User: How does an antibody grip a helical surface where greasy side chains and tyrosines lie among charged groups? The target is a PROP1-like PPR domain-containing protein from Hologalegina.

Target sequence: MRMLASGVSPNAYTYAVLIRVLVKDAKFLKDAKEYVLEMMDKGMRPNAETYTAVFKGLVREEKLDEAVQLLEQMKAKGFVPDEKAVGEVLADKRGSVFRNVMNILFGN

Starting Fv: VH: EVQLLESGGGLEQPGGSLRLSCVVSGFTNSIRLMNWVRQAPGKGLEWVAIIVTIPGLKYHADSVKGRFTISRDDSKNTLFLQMNNLRAEDTAVYYCTTLVLDVSSPPQTFWGQGTLVTVSS VL: DIVMTQSPLSLPVSPGEPASISCRSTQSVVFAGFNPLDWYLQKPGQSPQLLIYLASYRDSGVPDRFSGSGSGTYFTLKISRVEAEDFGVYYCVQSANLPYTFGQGTKLEIK

Backbone model:
């Protein structure tokens, strides 16, 4: 029986490890994204550290359409990424770039 | 049942090479990380290398970097450790292992029985 | 690298007595909301076998006399009542950062 209070399971840890090592390399960002979706398909909820690393990587590599796609796919699986958490990892962008990216992702 | 079986160990001289194999049998679709871990005779455990099985991203311990290469042959379900320019300090039992939990539910960790590598003149 | 230091290195215990082993790290062992500190038992001539993962979760089939606790830089493995099959060398290992690093081992031996 899964306890809802924590929202984190040991399987989710292994996915976090996979995603962390993959997001540092531009050619493996797709694989990192797929692991986020895979863990969600198995009923796990990614924590903010895990999914924001992928969003940060995608924006860093100028793959904003893939970031939007990931956001839509996560919502379709019943999980809405925390806008503040995503904003914090993107905060090193210039102001107008930051606002544009955040508006495209979250419609603000 | 997942089983890991190492082979390829043996006696070699300094400067020589060996290739270790780890055959993975059983149902393995949950294994995403594979490691080599070694243990010198009478000593503790030391991590050597990791591969993320999909898409094949690799890391090695500094003590073996440039000399050892972890790899995998998906068609044969085999993990490899290519060991070049061997040194006496590489003498150890070498284990293949997931070490970190797999992605199954409940999560699992698997270890082989080990293969002995002896490097001496 | 995160250095893992176990204490004690040798622990004589009679069957039926409790045992406690500690593991300290030079840096915090925290990742993704977990403490990725695992405990292994290695019996003579055998591969290491997992006992406790992520500081406090017992592996499947591990008796409830084994418990793990701790966070950050200090972790403890406890055996409430040592049994004959528990003797061997216990290792902690951190998987918070590469390279993964083991403690030096604690030999649990018959007093």
């Amino acid at each position: 029986m899964r306890m809802l209070a924590s929202g984190v399971s040991p399987n989710a840890y292994t996915y976090a490890v996979l995603i962390r090592v993959l997001v540092k390399d531009a050619k493996f960002l797709k694989d990192a994204k797929e692991y986020v979706l895979e863990m969600m398909d198995k009923g796990m909820r990614p924590n903010a550290e895990t999914y924001t690393a992928v969003f940060k990587g995608l924006v860093r590599e100028e793959k904003l359409d893939e970031a939007v796609q990931l956001l839509e796919q996560m919502k379709a699986k019943g999980f809405v990424p925390d806008e503040k958490a995503v904003g914090e990892v993107l905060a090193d962008k210039r102001g107008s770039v930051f606002r544009n990216v955040m508006n495209i992702l979250f419609g603000n | 049942e997942v089983q890991l079986l190492e082979s390829g160990g043996g006696l070699e001289q300094p400067g020589g090479s060996l290739r270790l194999s780890c055959v993975v049998s059983g149902f393995t679709n949950s294994i995403r990380l594979m490691n080599w871990v070694r243990q010198a005779p009478g000593k503790g455990l030391e991590w050597v290398a990791i591969i993320v099985t999909i898409p094949g991203l690799k890391y090695h311990a500094d003590s073996v970097k440039g000399r050892f290469t972890i790899s995998r042959d998906d068609s044969k379900n085999t993990l490899f450790l290519q060991m070049n320019n061997l040194r006496a300090e590489d003498t150890a039992v070498y284990y293949c292992t997931t070490l970190v939990l797999d992605v199954s539910s409940p999560p699992q960790t698997f270890w082989g029985q080990g293969t002995l590598v002896t490097v001496s003149s | 690298d995160i250095v893992m230091t176990q204490s004690p290195l040798s622990l004589p215990v009679s069957p039926g007595e409790p045992a406690s082993i500690s593991c300290r790290s030079t840096q915090s062992v925290v990742f993704a909301g977990f403490n990725p500190l695992d405990w292994y038992l290695q019996k003579p001539g055998q591969s290491p076998q997992l006992l406790i993962y992520l500081a406090s979760y017992r592996d499947s089939g591990v008796p409830d006399r084994f418990s793990g606790s701790g966070s950050g830089t200090y972790f403890t493995l406890k055996i409430s009542r040592v049994e004959a099959e528990d003797f061997g060398v216990y290792y902690c290992v951190q998987s918070a950062n590469l390279p993964y690093t083991f403690g030096q081992g604690t030999k649990l031996e018959i007093k």

Reply: It has to cover nonpolar surface without stranding polar groups away from water. Numbering is sequential along each chain; HC and LC mark the antibody's heavy and light chains, and unprefixed residues are the target's. All structures and binding outcomes here are computational estimates, with no measurement behind them.

User: What do HC V100D and L101F do?

Reply: They are predicted to weaken binding. HC Asp100 loses valine's light touch on target Tyr13 and Thr14, and HC Phe101 loses leucine's backbone hydrogen bond to Thr14. Charge or bulk may unsettle this CDR-H3 loop.

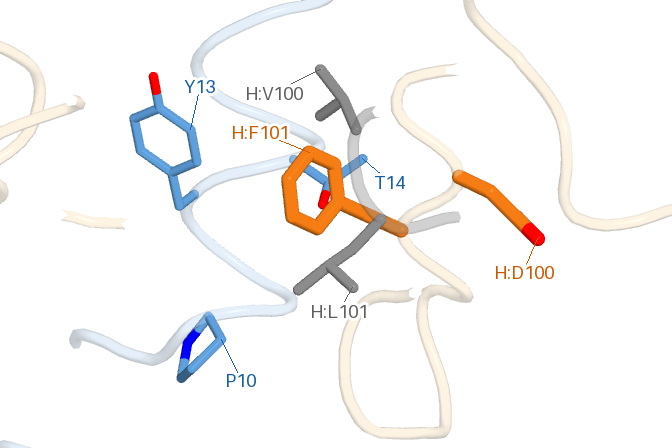
HC V100D and L101F near target Pro10, Tyr13 and Thr14, with old side chains gray, new ones orange and target residues blue. Here and below, any dashes link polar atoms that lie close in one sampled model; only those that persist from model to model count as bonds in the text.

User: And HC L101Q with LC A32G?

Reply: Predicted affinity decreases. HC Gln101 hydrogen-bonds to target Asn11 and Thr14, and LC Gly32 keeps its backbone bonds to Asn47 and Glu49. However, HC Arg32 loses its salt bridge to Glu38, and the new bonds may not repay the cost of taking glutamine out of water.

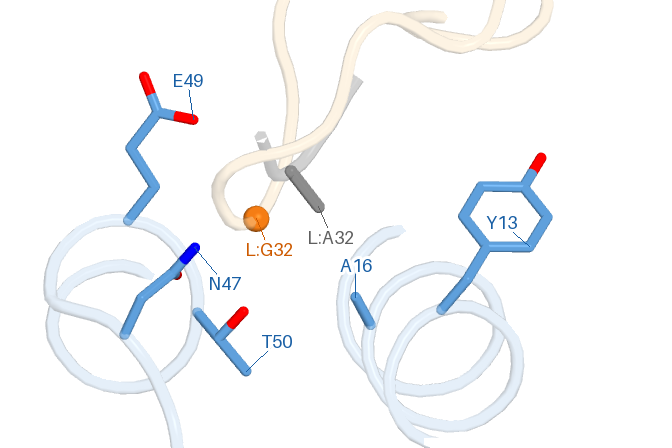
LC A32G near target Ala16, Asn47 and Glu49.

User: What about HC R32I with LC F31M?

Reply: Predicted binding is much weaker, and no reliable pose emerges. Isoleucine cannot make arginine's salt bridge, while methionine replaces a CDR-L1 ring that lay against target Tyr13, Ala16, Val17, Arg20 and Glu49. Either loss could matter.

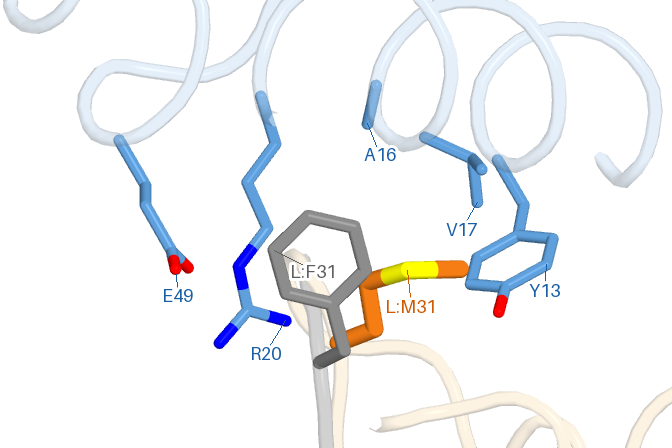
LC F31M, overlaid on the parent's pose, near target Tyr13, Val17 and Arg20.

User: How do HC P55L and LC Y57F fare?

Reply: Predicted affinity rises, so this mutant becomes the parent sequence. HC Leu55 in CDR-H2 keeps proline's contacts with target Leu22 and Phe28 but leaves Asp31; LC Phe57 still meets Pro10. The pose shifts: HC Ile31 reaches Leu18, HC Tyr59 hydrogen-bonds to Lys24, and the HC Arg32 salt bridge goes. A better nonpolar fit plausibly outweighs that loss.

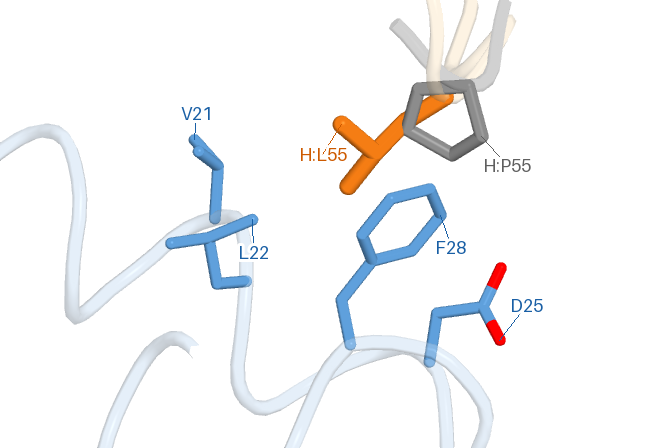
HC P55L near target Leu22 and Phe28, with the old binder overlaid on the new pose.

User: What happens with HC Y59W and V103W?

Reply: The modelled interaction gets much weaker. HC Trp59 loses the hydrogen bond to target Lys24. HC Trp103 extends valine's contact with Tyr15 to Leu18 and Tyr35, so touching more residues does not guarantee a better fit.

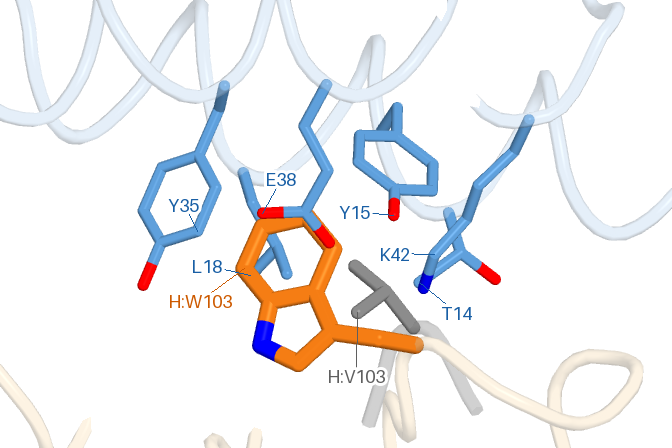
HC V103W near target Tyr15, Leu18 and Tyr35.

User: Take HC M34E, I54T and L99V with LC A96V.

Reply: Together they are predicted to strengthen binding, and all four join the parent sequence. HC Thr54 settles against target Phe28, and LC Val96 makes a backbone hydrogen bond to Arg20; their predecessors only grazed these partners. CDR-H3 gains contacts with Pro10, Tyr13 and Thr14. HC 34 and 99 have no steady target contact, so any contribution is probably indirect, and no single mutation can take the credit.

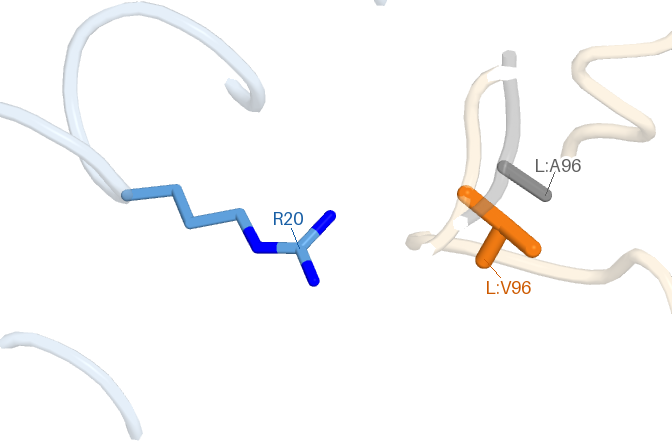
LC A96V beside target Arg20.

User: What of HC S104L and S105K with LC F31K and N97Q?

Reply: Predicted affinity falls sharply. LC Lys31 loses the ring's contacts with target Ala16, Val17 and Glu49 and puts positive charge near Arg20, a likely repulsion. HC Lys105 loses serine's backbone bond to Thr14, while HC Leu104 and LC Gln97 offer little contact.

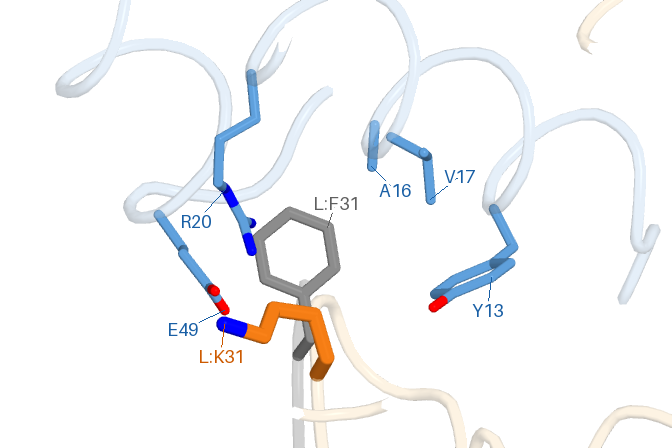
LC F31K near target Ala16, Val17, Arg20 and Glu49.

User: Suppose HC E34M, HC L55P and LC F57Y restore starting residues, alongside LC Y100L?

Reply: Predicted binding is far weaker. HC Pro55 touches target Asp31 again, and the shifted pose restores the HC Arg32 salt bridge, though with arginine close to Lys42. HC Ile31 leaves Leu18 and HC Thr54 leaves Phe28, suggesting that this packing is worth more than the bridge. LC 100 has no steady target contact either way.

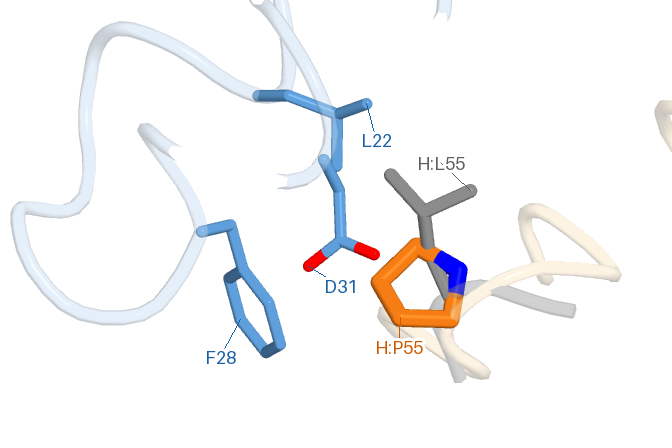
HC L55P near target Leu22, Phe28 and Asp31, with the old binder overlaid on the new pose.

User: How about HC Y59F and P107L?

Reply: Predicted affinity is essentially unchanged, so the parent sequence stays. HC Tyr59 by now only brushes target Lys24, making its hydroxyl seem dispensable. HC Leu107 covers Tyr13 and Thr14 as proline does.

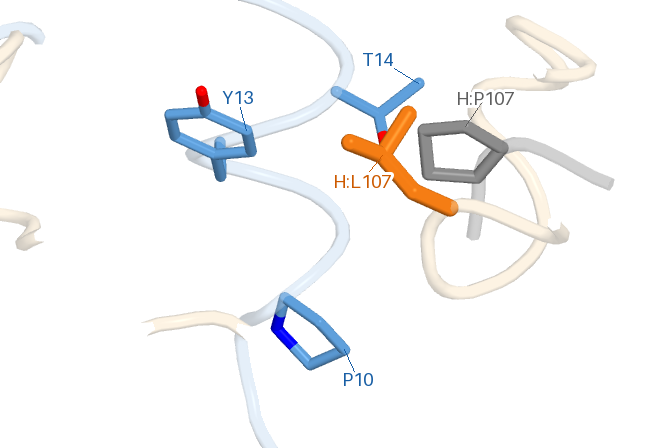
HC P107L near target Pro10, Tyr13 and Thr14.

User: And HC S105D with LC A32R?

Reply: These are predicted to weaken binding greatly. HC Asp105 keeps the backbone bond to target Thr14. LC Arg32 trades alanine's backbone bond to Glu49 for bonds to Ala16 and Asn47, while HC Pro107 leaves Thr14. The contacts don't clearly explain the drop, though neither new charge gains a salt bridge.

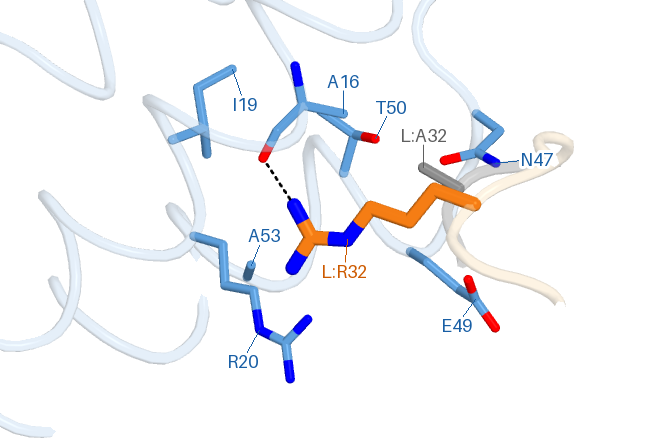
LC A32R near target Ala16, Asn47, Glu49 and Thr50.

User: What comes of HC L55F and P106D with LC F31W and L54E?

Reply: Predicted affinity decreases steeply. HC Asp106 gains a salt bridge to target Arg2, and HC Phe55 reaches Asp31 and Tyr35. But LC Trp31 leaves Tyr13 and Val17, LC Glu54 leaves Pro10, and the pose moves. Larger rings and added charge may disturb the nonpolar fit.

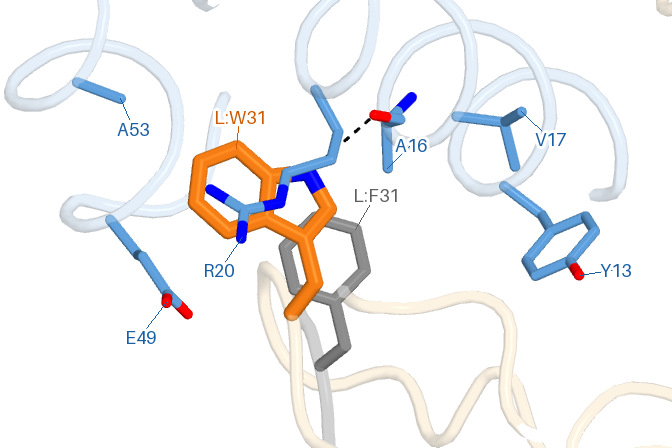
LC F31W near target Tyr13, Ala16, Val17 and Arg20.

User: What if leucines go in, as HC V103L and S104L with LC F31L and V96L?

Reply: The modelled interaction weakens considerably. LC Leu31 retains target Tyr13, Ala16 and Val17 but misses Arg20 and Glu49. LC Leu96 touches Arg20 without the backbone bond, and HC Leu103 loses Tyr35. Although HC Leu104 bonds to Asn11, the shifted pose suggests that shape matters as well as greasiness.

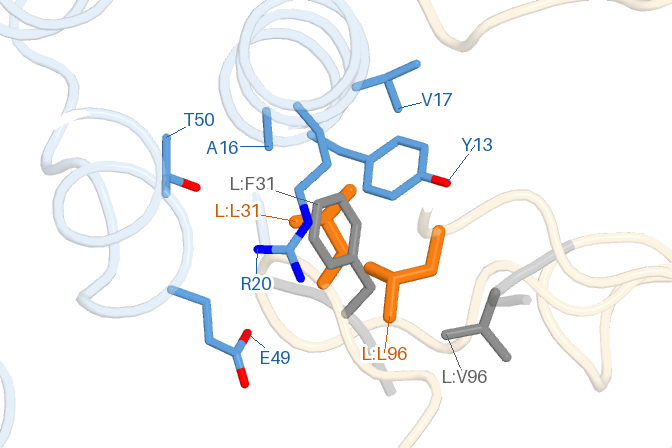
LC F31L and V96L near target Tyr13, Arg20 and Glu49.

User: Consider HC L55A with LC F34D.

Reply: Predicted binding is much weaker, with no trustworthy pose. Alanine shortens the side chain covering target Leu22 and Phe28. Aspartate replaces a ring spanning Gly7, Val8, Ser9, Ala12 and Tyr13, an uncharged stretch that probably suits it poorly.

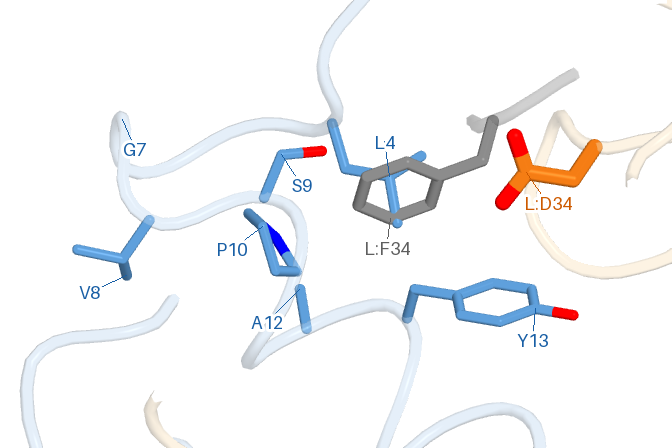
LC F34D, overlaid on the parent's pose, near target Val8, Ala12 and Tyr13.

User: What do HC L101V and V103G do?

Reply: Predicted affinity falls a long way. HC Val101 keeps target Thr14 and Leu18 but swaps Val17 for Tyr15. HC Gly103 gives up valine's packing against Tyr15 and Tyr35, and the pose shifts. Smaller residues probably leave this groove underfilled, and glycine may loosen the loop.

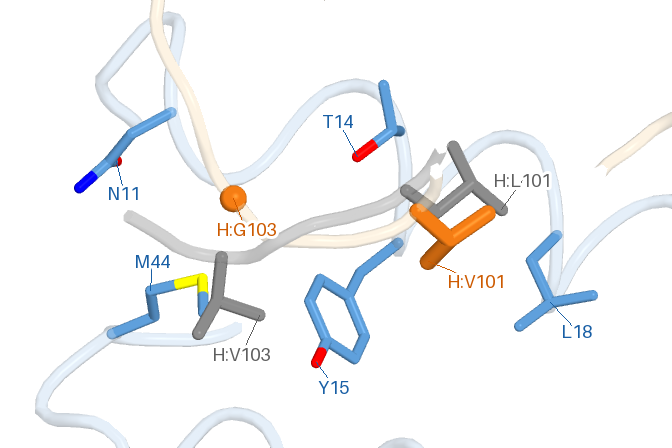
HC L101V and V103G near target Thr14, Tyr15 and Leu18, with the old binder overlaid on the new pose.

User: And HC P106I with LC V96I?

Reply: Predicted binding holds about level, and neither is kept. HC Ile106 still rests on target Pro10, and LC Ile96 preserves the backbone bond to Arg20, so both seem to do their predecessors' jobs.

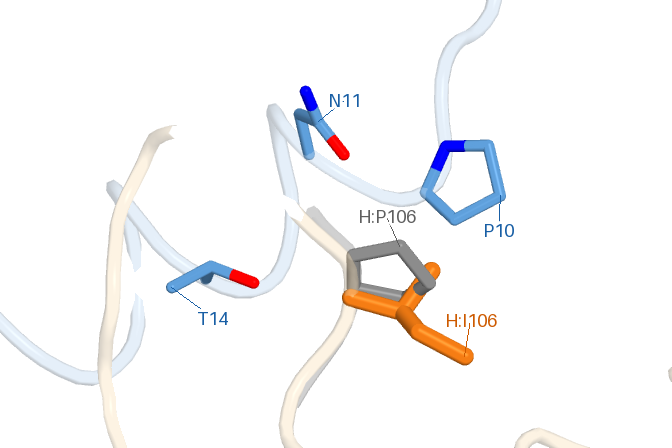
HC P106I near target Pro10, Asn11 and Thr14.

User: How do LC S95T and V96R fare?

Reply: Predicted affinity barely moves, leaving the parent sequence in place. LC Thr95 grazes target Tyr13 as serine does. LC Arg96 keeps the backbone bond to Arg20 and adds a salt bridge to Glu49, but repulsion from Arg20 may cancel the benefit.

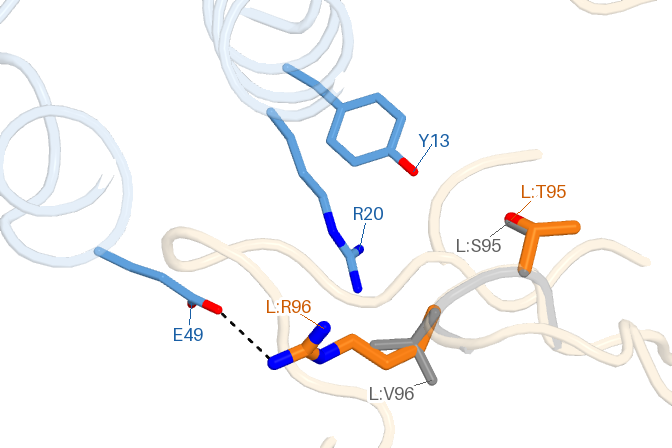
LC S95T and V96R near target Tyr13, Arg20 and Glu49.

User: What about HC S104Q and S105L with LC F31I and G33R?

Reply: The modelled interaction gets far weaker. LC Ile31 keeps only target Arg20 among the ring's partners, a plausible cause. HC Leu105 retains the backbone bond to Thr14, while HC Gln104 and LC Arg33 merely skim the target.

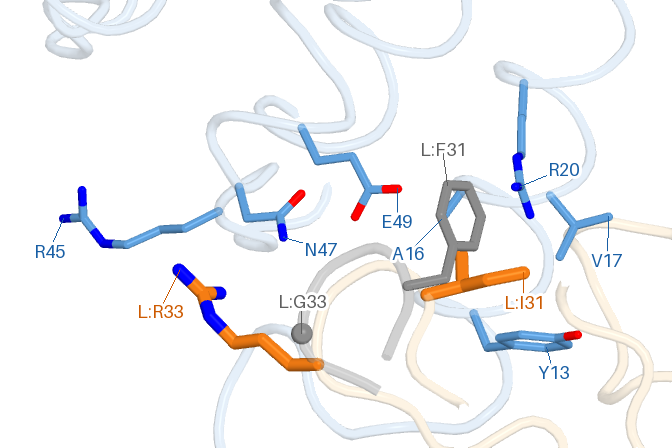
LC F31I and G33R near target Tyr13, Arg20, Arg45 and Asn47.

User: And HC L33D with LC P36R?

Reply: Predicted affinity drops heavily, and no dependable pose is found. HC Leu33 lay lightly against target Val17 and Val21, and LC Pro36 rested on Tyr13. Charges probably suit these nonpolar surroundings badly and may also distort the loops.

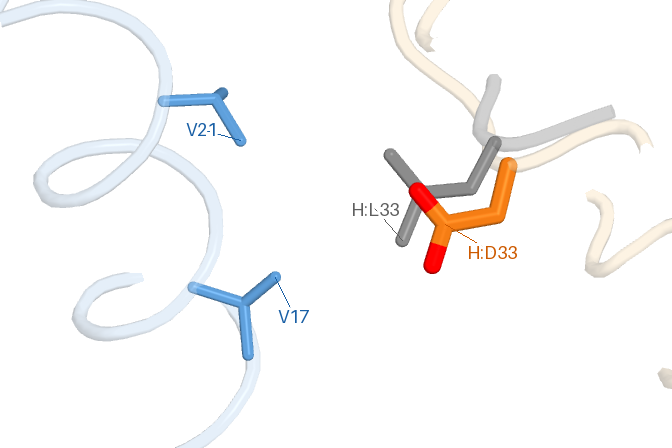
HC L33D, overlaid on the parent's pose, near target Val17 and Val21.

User: Which design comes out best, and what does this target want?

Reply: The best carries HC M34E, I54T, P55L and L99V with LC Y57F and A96V. Its predicted binding is far stronger than the start's, though confidence in the interface is only moderate.

Final Fv: VH: EVQLLESGGGLEQPGGSLRLSCVVSGFTNSIRLENWVRQAPGKGLEWVAIIVTTLGLKYHADSVKGRFTISRDDSKNTLFLQMNNLRAEDTAVYYCTTVVLDVSSPPQTFWGQGTLVTVSS VL: DIVMTQSPLSLPVSPGEPASISCRSTQSVVFAGFNPLDWYLQKPGQSPQLLIYLASFRDSGVPDRFSGSGSGTYFTLKISRVEAEDFGVYYCVQSVNLPYTFGQGTKLEIK

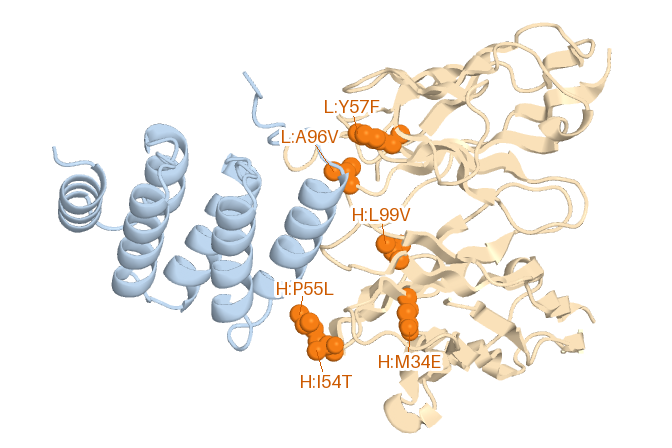
The final complex, with the target pale blue, the binder pale orange and side chains that differ from the start as orange spheres.

The predictions favor closely fitted nonpolar contact. In the light chain, that means LC Phe31 across target Tyr13, Ala16, Val17 and Arg20, LC Phe34 over Val8 and Ala12, and LC Tyr53, Leu54 and Phe57 around Pro10. Every mutant replacing LC Phe31 has much weaker predicted binding, although each carries other mutations too.

In the heavy chain, they favor moderately sized side chains: HC Thr54 and Leu55 at target Phe28, the latter also at Leu22; HC Ile31 and Leu101 at Leu18; and HC Val103 against Tyr15 and Tyr35. Backbone hydrogen bonds link HC 105 to Thr14, LC 32 to Glu49 and LC 96 to Arg20. HC 106 and 107 tolerate aliphatic replacements, and LC 96 accepts isoleucine or arginine.

The predictions argue against putting charges on the nonpolar patches, enlarging or shrinking well-fitted side chains, and giving up packing for a salt bridge.